Nanobody mutations against a RelE/StbE family toxin

The target was a type II toxin-antitoxin system mRNA interferase toxin, RelE/StbE family, from unclassified Candidatus Peregrinibacteria.

Target sequence: MYKIIYSENSVKDLRKIDKSIAQRIIKKILFFSEQKDIFKFSKPLKGFGNNKYRFRIGDYRVIFKVDGTGEVRILMILNIKHRKEIYNFSN

Starting nanobody, numbered sequentially along the chain: EVQLVESGGGLVQAGESLRLSCAASGSTSIIQSMGWYRQPPGKQREGVAAIVLWIEPLYAESVKGRFAISKANAKNTVYLQMNSLRPEDTAVYYCKVSVGISDYWGQGTQVTVSS

The two are predicted to dock like this:
């Protein structure tokens, strides 16, 4: 039930990822967005604010935030990084 | 505001091909997706094909293997190649472009497939 929006940084990240892997990541994000409890598949990120989360998709981590304005819910994809690239975001 | 220019519809016989195009202009934000919907006579509008960013196209089951969507990124233009057309493909075809939270729709182009 979420409209997915890919940020400029997430688009740059996707361009660096092998095409077949990027396709799998996009399909998995779509699957998560259709679930009743999107947070079942995610963990919050510690740091500045409590509005950022991550999905795990294989060796990749998808950093996102949710905008709850009105009836339209937005899943904003912020970054897509290999787990070795996000050392500071490990929990 | 985003403006859409659609072209390529018409009347053809079953088994023939058509190519639709939709050019998007005026966007200041990343185009999230581009695609095609159709409204058959007396029916609700249904999805046909879409491209999210530059990544693998999505297709309705009824058109897989017959239709191909492609995108010319430098022109922000999406194409729908429609092969092996059938009478049930008769519909008004609409381009849809998503930019941020906004969806933009073309005016529609008629495709008529006679047997």
């Amino acid at each position: 039930m979420y409209k997915i929006i890919y940020s400029e940084n997430s688009v740059k990240d996707l361009r660096k990822i092998d095409k077949s892997i990027a396709q799998r990541i996009i399909k998995k994000i779509l699957f998560f967005s259709e679930q009743k409890d999107i947070f079942k598949f995610s963990k919050p990120l510690k740091g500045f604010g409590n509005n950022k989360y991550r999905f795990r998709i294989g060796d990749y981590r998808v950093i996102f935030k949710v905008d709850g304005t009105g009836e339209v819910r937005i899943l904003m994809i912020l970054n897509i990084k290999h787990r070795k690239e996000i050392y500071n975001f490990s929990n | 505001e985003v403006q859409l220019v659609e072209s390529g519809g018409g009347l053809v016989q079953a088994g023939e091909s058509l190519r639709l195009s939709c050019a998007a202009s005026g966007s200041t934000s990343i185009i999230q997706s581009m695609g095609w919907y159709r409204q058959p006579p007396g029916k609700q509008r249904e999805g046909v094909a879409a491209i999210v960013l530059w990544i693998e196209p999505l297709y309705a089951e009824s058109v897989k293997g017959r239709f191909a969507i492609s995108k010319a990124n430098a022109k922000n233009t999406v194409y729908l190649q429609m092969n092996s057309l059938r009478p049930e493909d008769t519909a008004v075809y609409y381009c849809k472009v998503s930019v941020g939270i906004s969806d933009y729709w073309g005016q529609g182009t008629q495709v008529t497939v006679s047997s």

The structures and binding outcomes described here were all predicted by computation, and none was measured.

1. The first variant changed the binder's I to V at position 101, in CDR3, where the isoleucine lay against target strand residues I5 and I74. Predicted binding was about the same as for the starting design, which remained the parent. V101 kept the contact with I5 but no longer reached I74, suggesting that the latter contributed little.

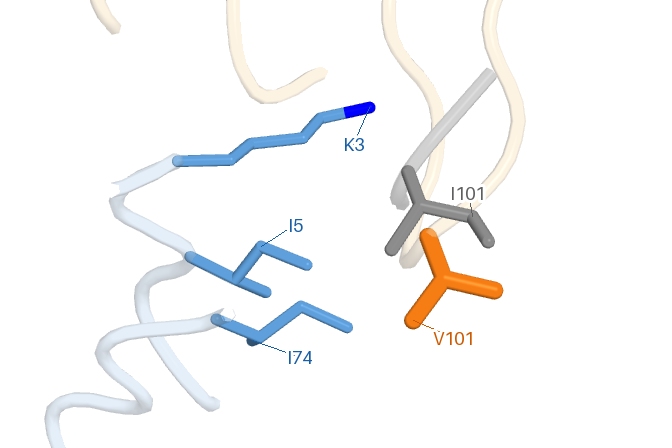
I to V at position 101, with the old side chain in gray, the new one in orange and target residues K3, I5 and I74 in blue. The close-ups each come from a single predicted structure, whose polar contacts are dashed; the text follows the consensus of the predictions, so the two can differ.

2. The neighboring CDR3 mutation, G to V at position 100, replaced a glycine that only grazed target K3 and I5. This variant was predicted to bind far worse than the parent. It could not be placed reliably on the target. A branched side chain may have crowded the strand, or the loop may have needed a backbone shape that glycine adopts more easily.

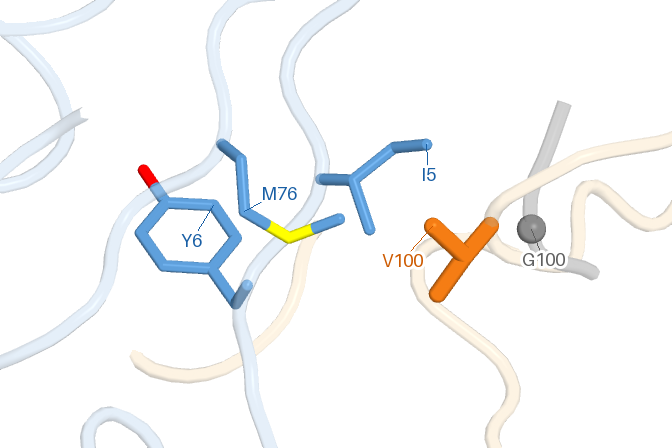
G to V at position 100, overlaid on the parent's pose, with target I5, Y6 and M76.

3. In CDR2, E to D at position 56 shortened a side chain that touched Q23 and formed a salt bridge with K27, both on a target helix. Predicted binding was essentially unchanged, and the parent was kept. D56 lost the salt bridge and only brushed Q23, so the charge pair was probably worth little, as is common when water competes for both partners.

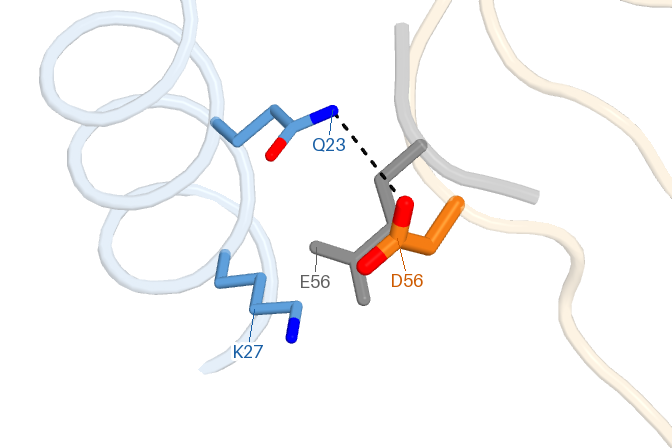
E to D at position 56, beside target Q23 and K27.

4. I to R at position 55 altered a CDR2 residue that rested against target Q23 and I26. The variant was expected to be a weaker binder and was set aside. No dependable bound arrangement emerged. A long, positively charged side chain plausibly suited neither the hydrophobic I26 nor the target's nearby K27.

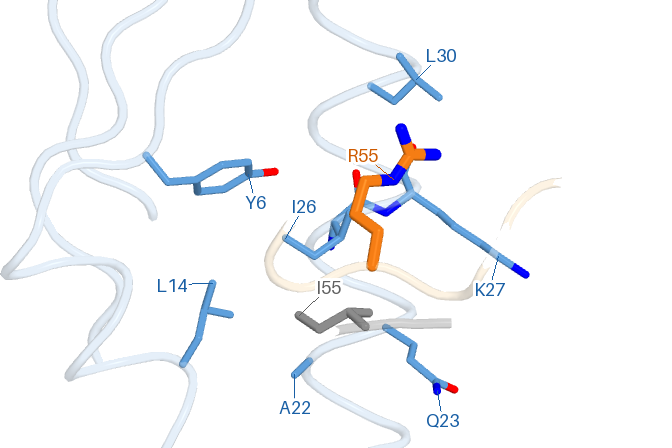
I to R at position 55, overlaid on the parent's pose, among target residues including Q23, I26 and K27.

5. Back in CDR3, S to L at position 98 replaced a serine in marginal contact with target K3. Predicted binding was stronger, and this variant became the parent. L98 lay against both K3 and I5 of the target. Leucine probably helped by covering nonpolar surface that serine was too short to reach, including the hydrocarbon stem of the lysine.

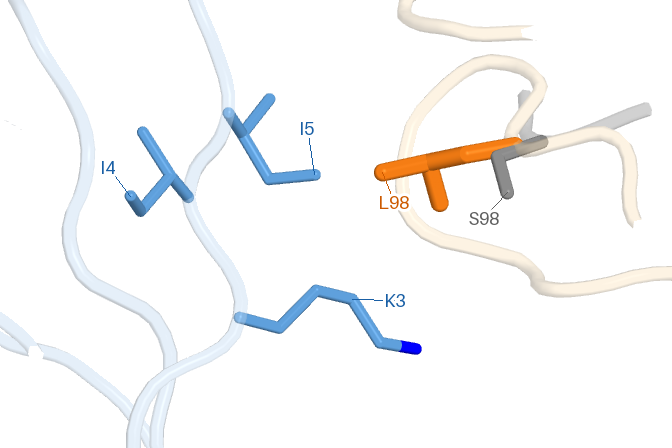
S to L at position 98, with target K3, I4 and I5.

6. On the parent now carrying L98, I to A at position 30 trimmed a CDR1 side chain that leaned on target helix residue E8. The variant was predicted to bind much worse and was dropped. Its position on the target was uncertain. Alanine's single methyl group likely left unfilled the space that isoleucine had occupied beside the helix.

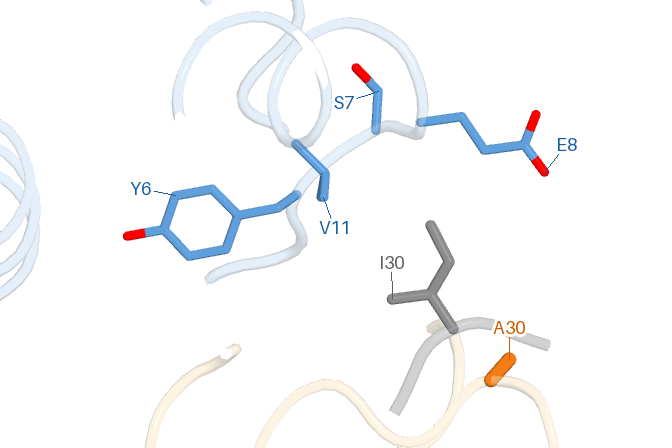
I to A at position 30, near target Y6, S7, E8 and V11.

7. W to L at position 54 removed a CDR2 indole ring that spanned V11, L14 and R15 on the same target helix. Predicted binding was far weaker, so W54 stayed. The model gave no trustworthy placement from which to read new contacts. This particular parent may have relied on the broad ring to seat CDR2, although an effect of leucine on the loop's shape was also possible.

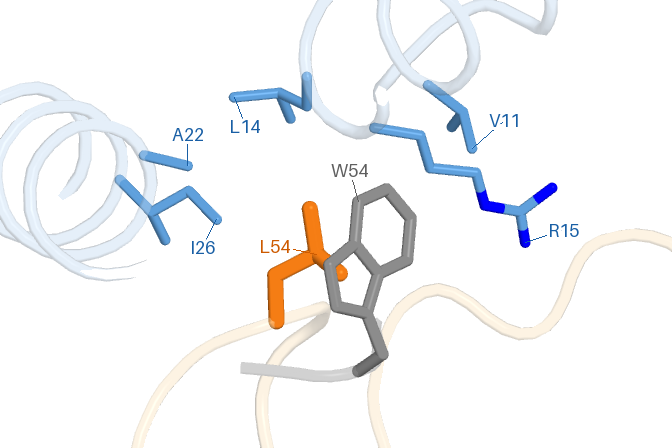
W to L at position 54, with target V11, L14, R15, A22 and I26.

8. D to Q at position 103 replaced the CDR3 aspartate that formed a salt bridge with target K3. The result was expected to be a much weaker binder and was not kept. The complex was not modelled with confidence. Glutamine is both neutral and longer, so either the lost charge or the added length could have been responsible.

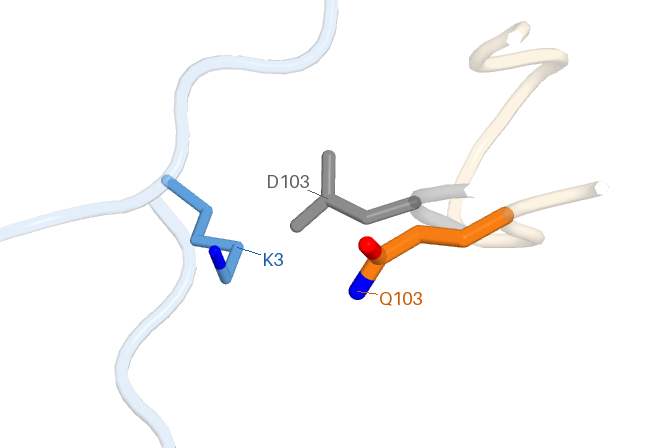
D to Q at position 103, beside target K3.

9. In CDR2, V to Y at position 52 enlarged a residue in contact with target I26. This variant was predicted to bind far worse, leaving the parent in place. It had no well-defined binding mode. The phenol ring may have been too bulky for the space beside I26, or its hydroxyl too polar for that setting.

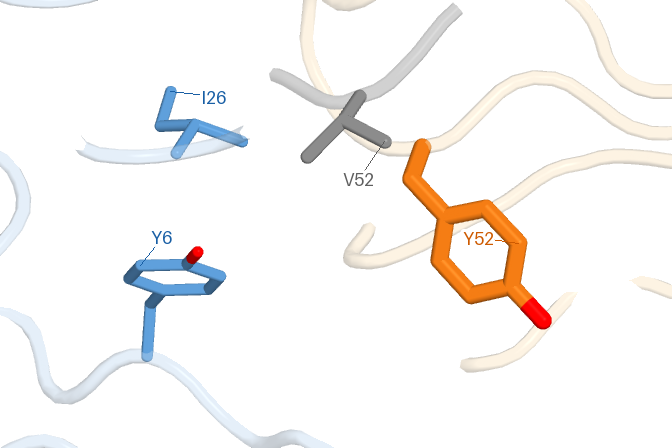
V to Y at position 52, with target Y6 and I26.

10. D to R at position 103 reversed the charge of the residue paired with target K3. Predicted binding was much weaker, and the mutation was discarded. No reliable pose was found. Arginine would be expected to repel the lysine, but since neutral glutamine had also fared badly, loss of the aspartate's attraction was the simpler shared explanation.

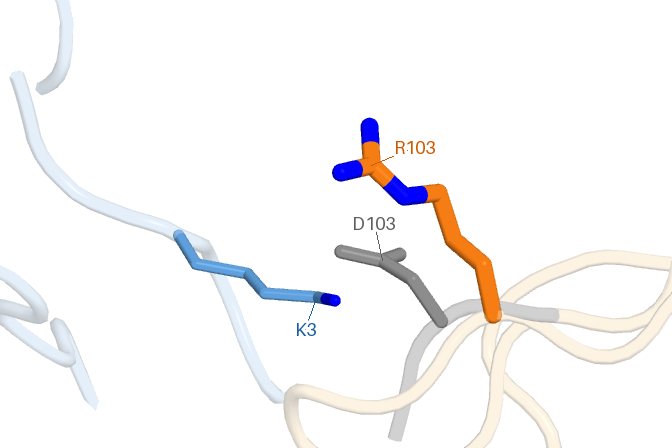
D to R at position 103, shown with target K3.

11. I to Y at position 30 put an aromatic ring where the CDR1 isoleucine met target E8. The variant was expected to be a far weaker binder, and I30 was retained. Its contacts could not be assigned with confidence. Taken with the alanine result, this suggested a site sized for a medium aliphatic side chain, which alanine underfilled and tyrosine overfilled.

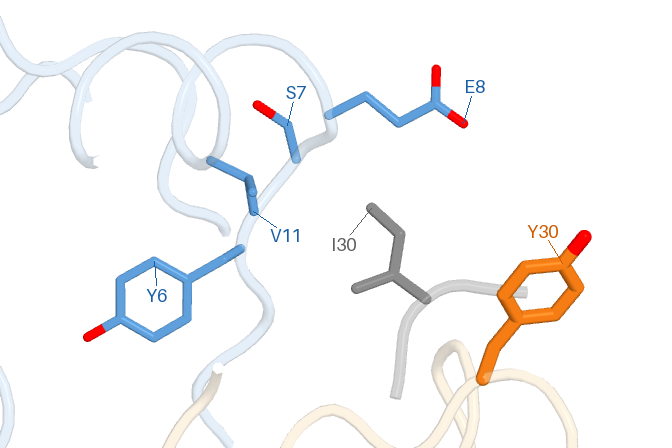
I to Y at position 30, among target Y6, S7, E8 and V11.

12. I to V at position 101 was tried again, now alongside L98. In this parent, I101 touched target I5 and I74 and made a backbone hydrogen bond to K3. The variant was predicted to bind about equally well, and the parent stood. V101 preserved all these interactions, so isoleucine's extra carbon again appeared dispensable.

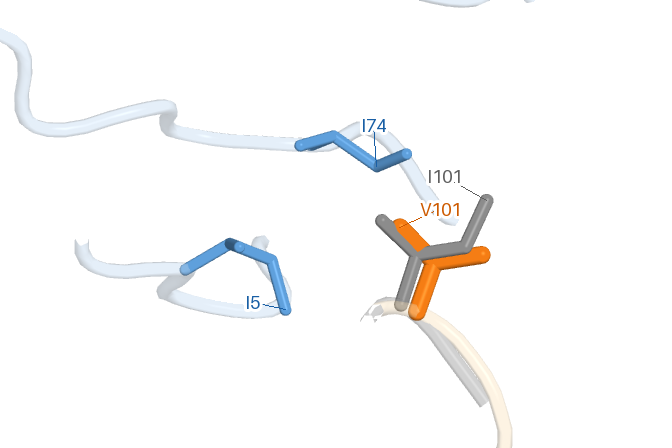
I to V at position 101, with target I5 and I74.

13. V to F at position 52 introduced a purely nonpolar ring where valine touched target I26. Predicted binding was far weaker, and the variant was not carried forward. As with tyrosine, the nanobody's placement was unresolved. Phenylalanine has no hydroxyl, which made ring bulk the more likely problem in both variants.

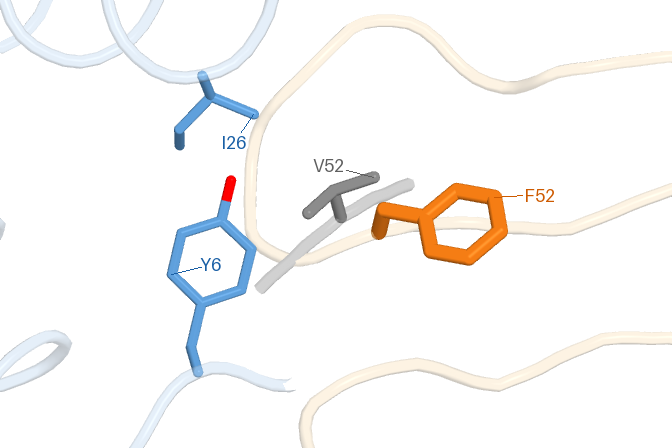
V to F at position 52, near target Y6 and I26.

14. D to N at position 103 exchanged the salt bridge partner of target K3 for an amide of nearly the same size. The variant was predicted to bind much worse, so D103 remained. It too lacked a credible bound pose. Because asparagine keeps the shape while removing the charge, this was the clearest indication that the negative charge itself mattered.

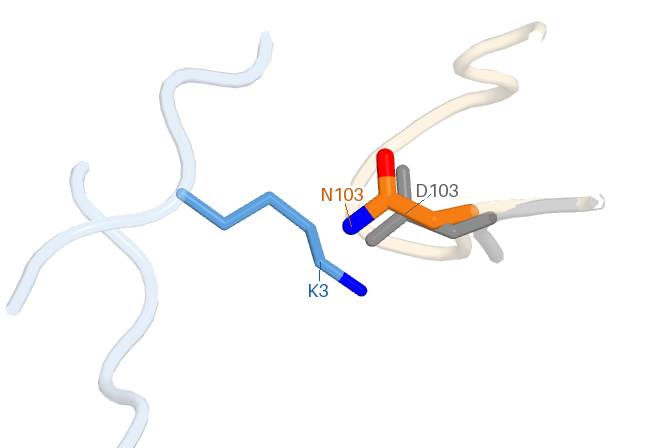
D to N at position 103, overlaid on the parent's pose, with target K3.

15. V to I at position 52 added one carbon to the CDR2 side chain resting on target I26. This variant was expected to be a stronger binder and became the parent, carrying I52 and L98. I52 still contacted I26 and gained no new partner, so the contacts alone did not explain the improvement. It may have filled the available space more snugly without the bulk of a ring.

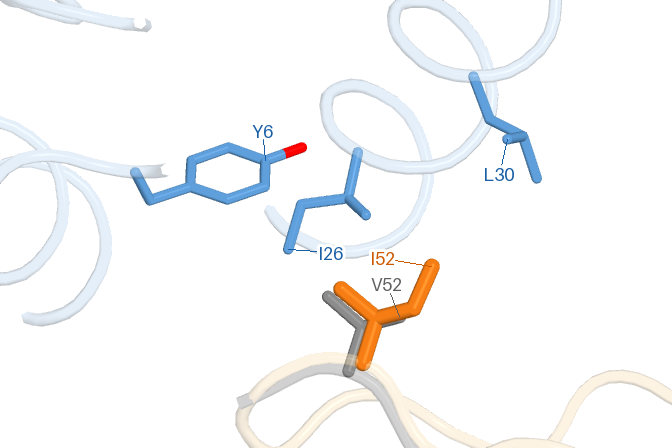
V to I at position 52, with target Y6, I26 and L30.

16. E to L at position 56 replaced a glutamate that, in this parent, touched target Q23 but no longer formed a salt bridge with K27. Predicted binding was far stronger, and the variant became the parent. L56 nestled against Q23, I26 and K27. The binder's neighboring I55 gained contacts with target L14 and A22 and a backbone hydrogen bond to Q23, while in CDR3, L98 lost contact with target I5, and I101 with target I74. Leucine likely matched the nonpolar patch formed by I26 and the stems of Q23 and K27, letting CDR2 settle more closely against the helices.

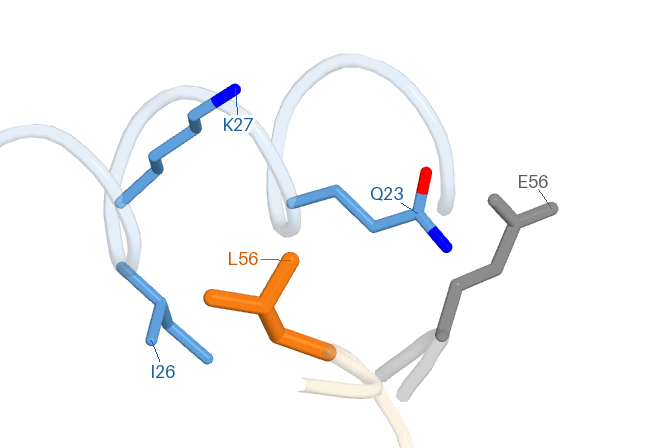
E to L at position 56, against target Q23, I26 and K27.

17. On the parent carrying I52, L56 and L98, W to E at position 54 replaced the ring lying across target V11, L14 and R15 with an acidic side chain. Predicted binding hardly changed, and the parent was kept. E54 made no persistent target contact, even with R15, while the binder's L98 regained target I5. These contacts did not explain why glutamate was tolerated when leucine had been so costly. The parents differed, however, and I52 and L56 may have anchored CDR2 well enough to reduce its reliance on the tryptophan.

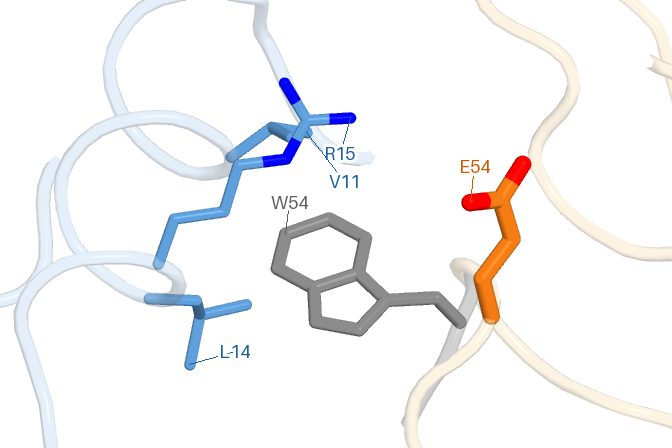
W to E at position 54, with target V11, L14 and R15.

The best design overall was variant 16, which combined V to I at position 52, E to L at position 56 and S to L at position 98. It was predicted to bind far better than the starting nanobody, and its interface was modelled with confidence.

Final sequence: EVQLVESGGGLVQAGESLRLSCAASGSTSIIQSMGWYRQPPGKQREGVAAIILWILPLYAESVKGRFAISKANAKNTVYLQMNSLRPEDTAVYYCKVLVGISDYWGQGTQVTVSS

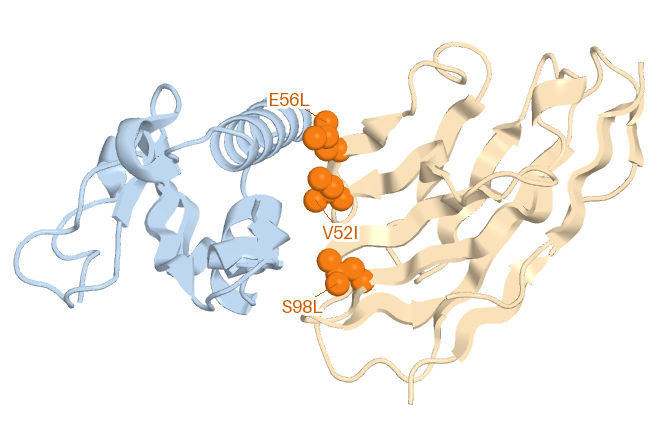
The whole final complex, with the target in pale blue, the binder in pale orange and the side chains that differ from the start as orange spheres.

Against this target, the predictions favored a largely hydrophobic CDR2 laid across the helices. The binder's I52, I55 and L56 gathered around target I26, flanked by L53 on target Y6 and V11 and by L58 on target L30. Leucine in place of an acid at position 56 gave the largest predicted gain, and position 52 did best with isoleucine. W54 covered target V11, L14 and R15, though glutamate could replace it in the final design. In CDR1, position 30 favored isoleucine against target E8 and V11, and Q32, which was never varied, hydrogen bonded to the backbone of target Y6.

Along the target strand bearing K3 and I5, the predictions favored aspartate at binder position 103 to pair with K3, leucine over serine at 98, and either isoleucine or valine at 101. They argued against neutral or positive residues at 103, aromatic rings at 52, alanine or tyrosine at 30, arginine at 55, valine in place of G100 and, at least in the earlier parent, leucine at 54. Overall, predicted binding was strongest with closely fitting aliphatic side chains on the target's nonpolar surfaces and the salt bridge to K3 left intact.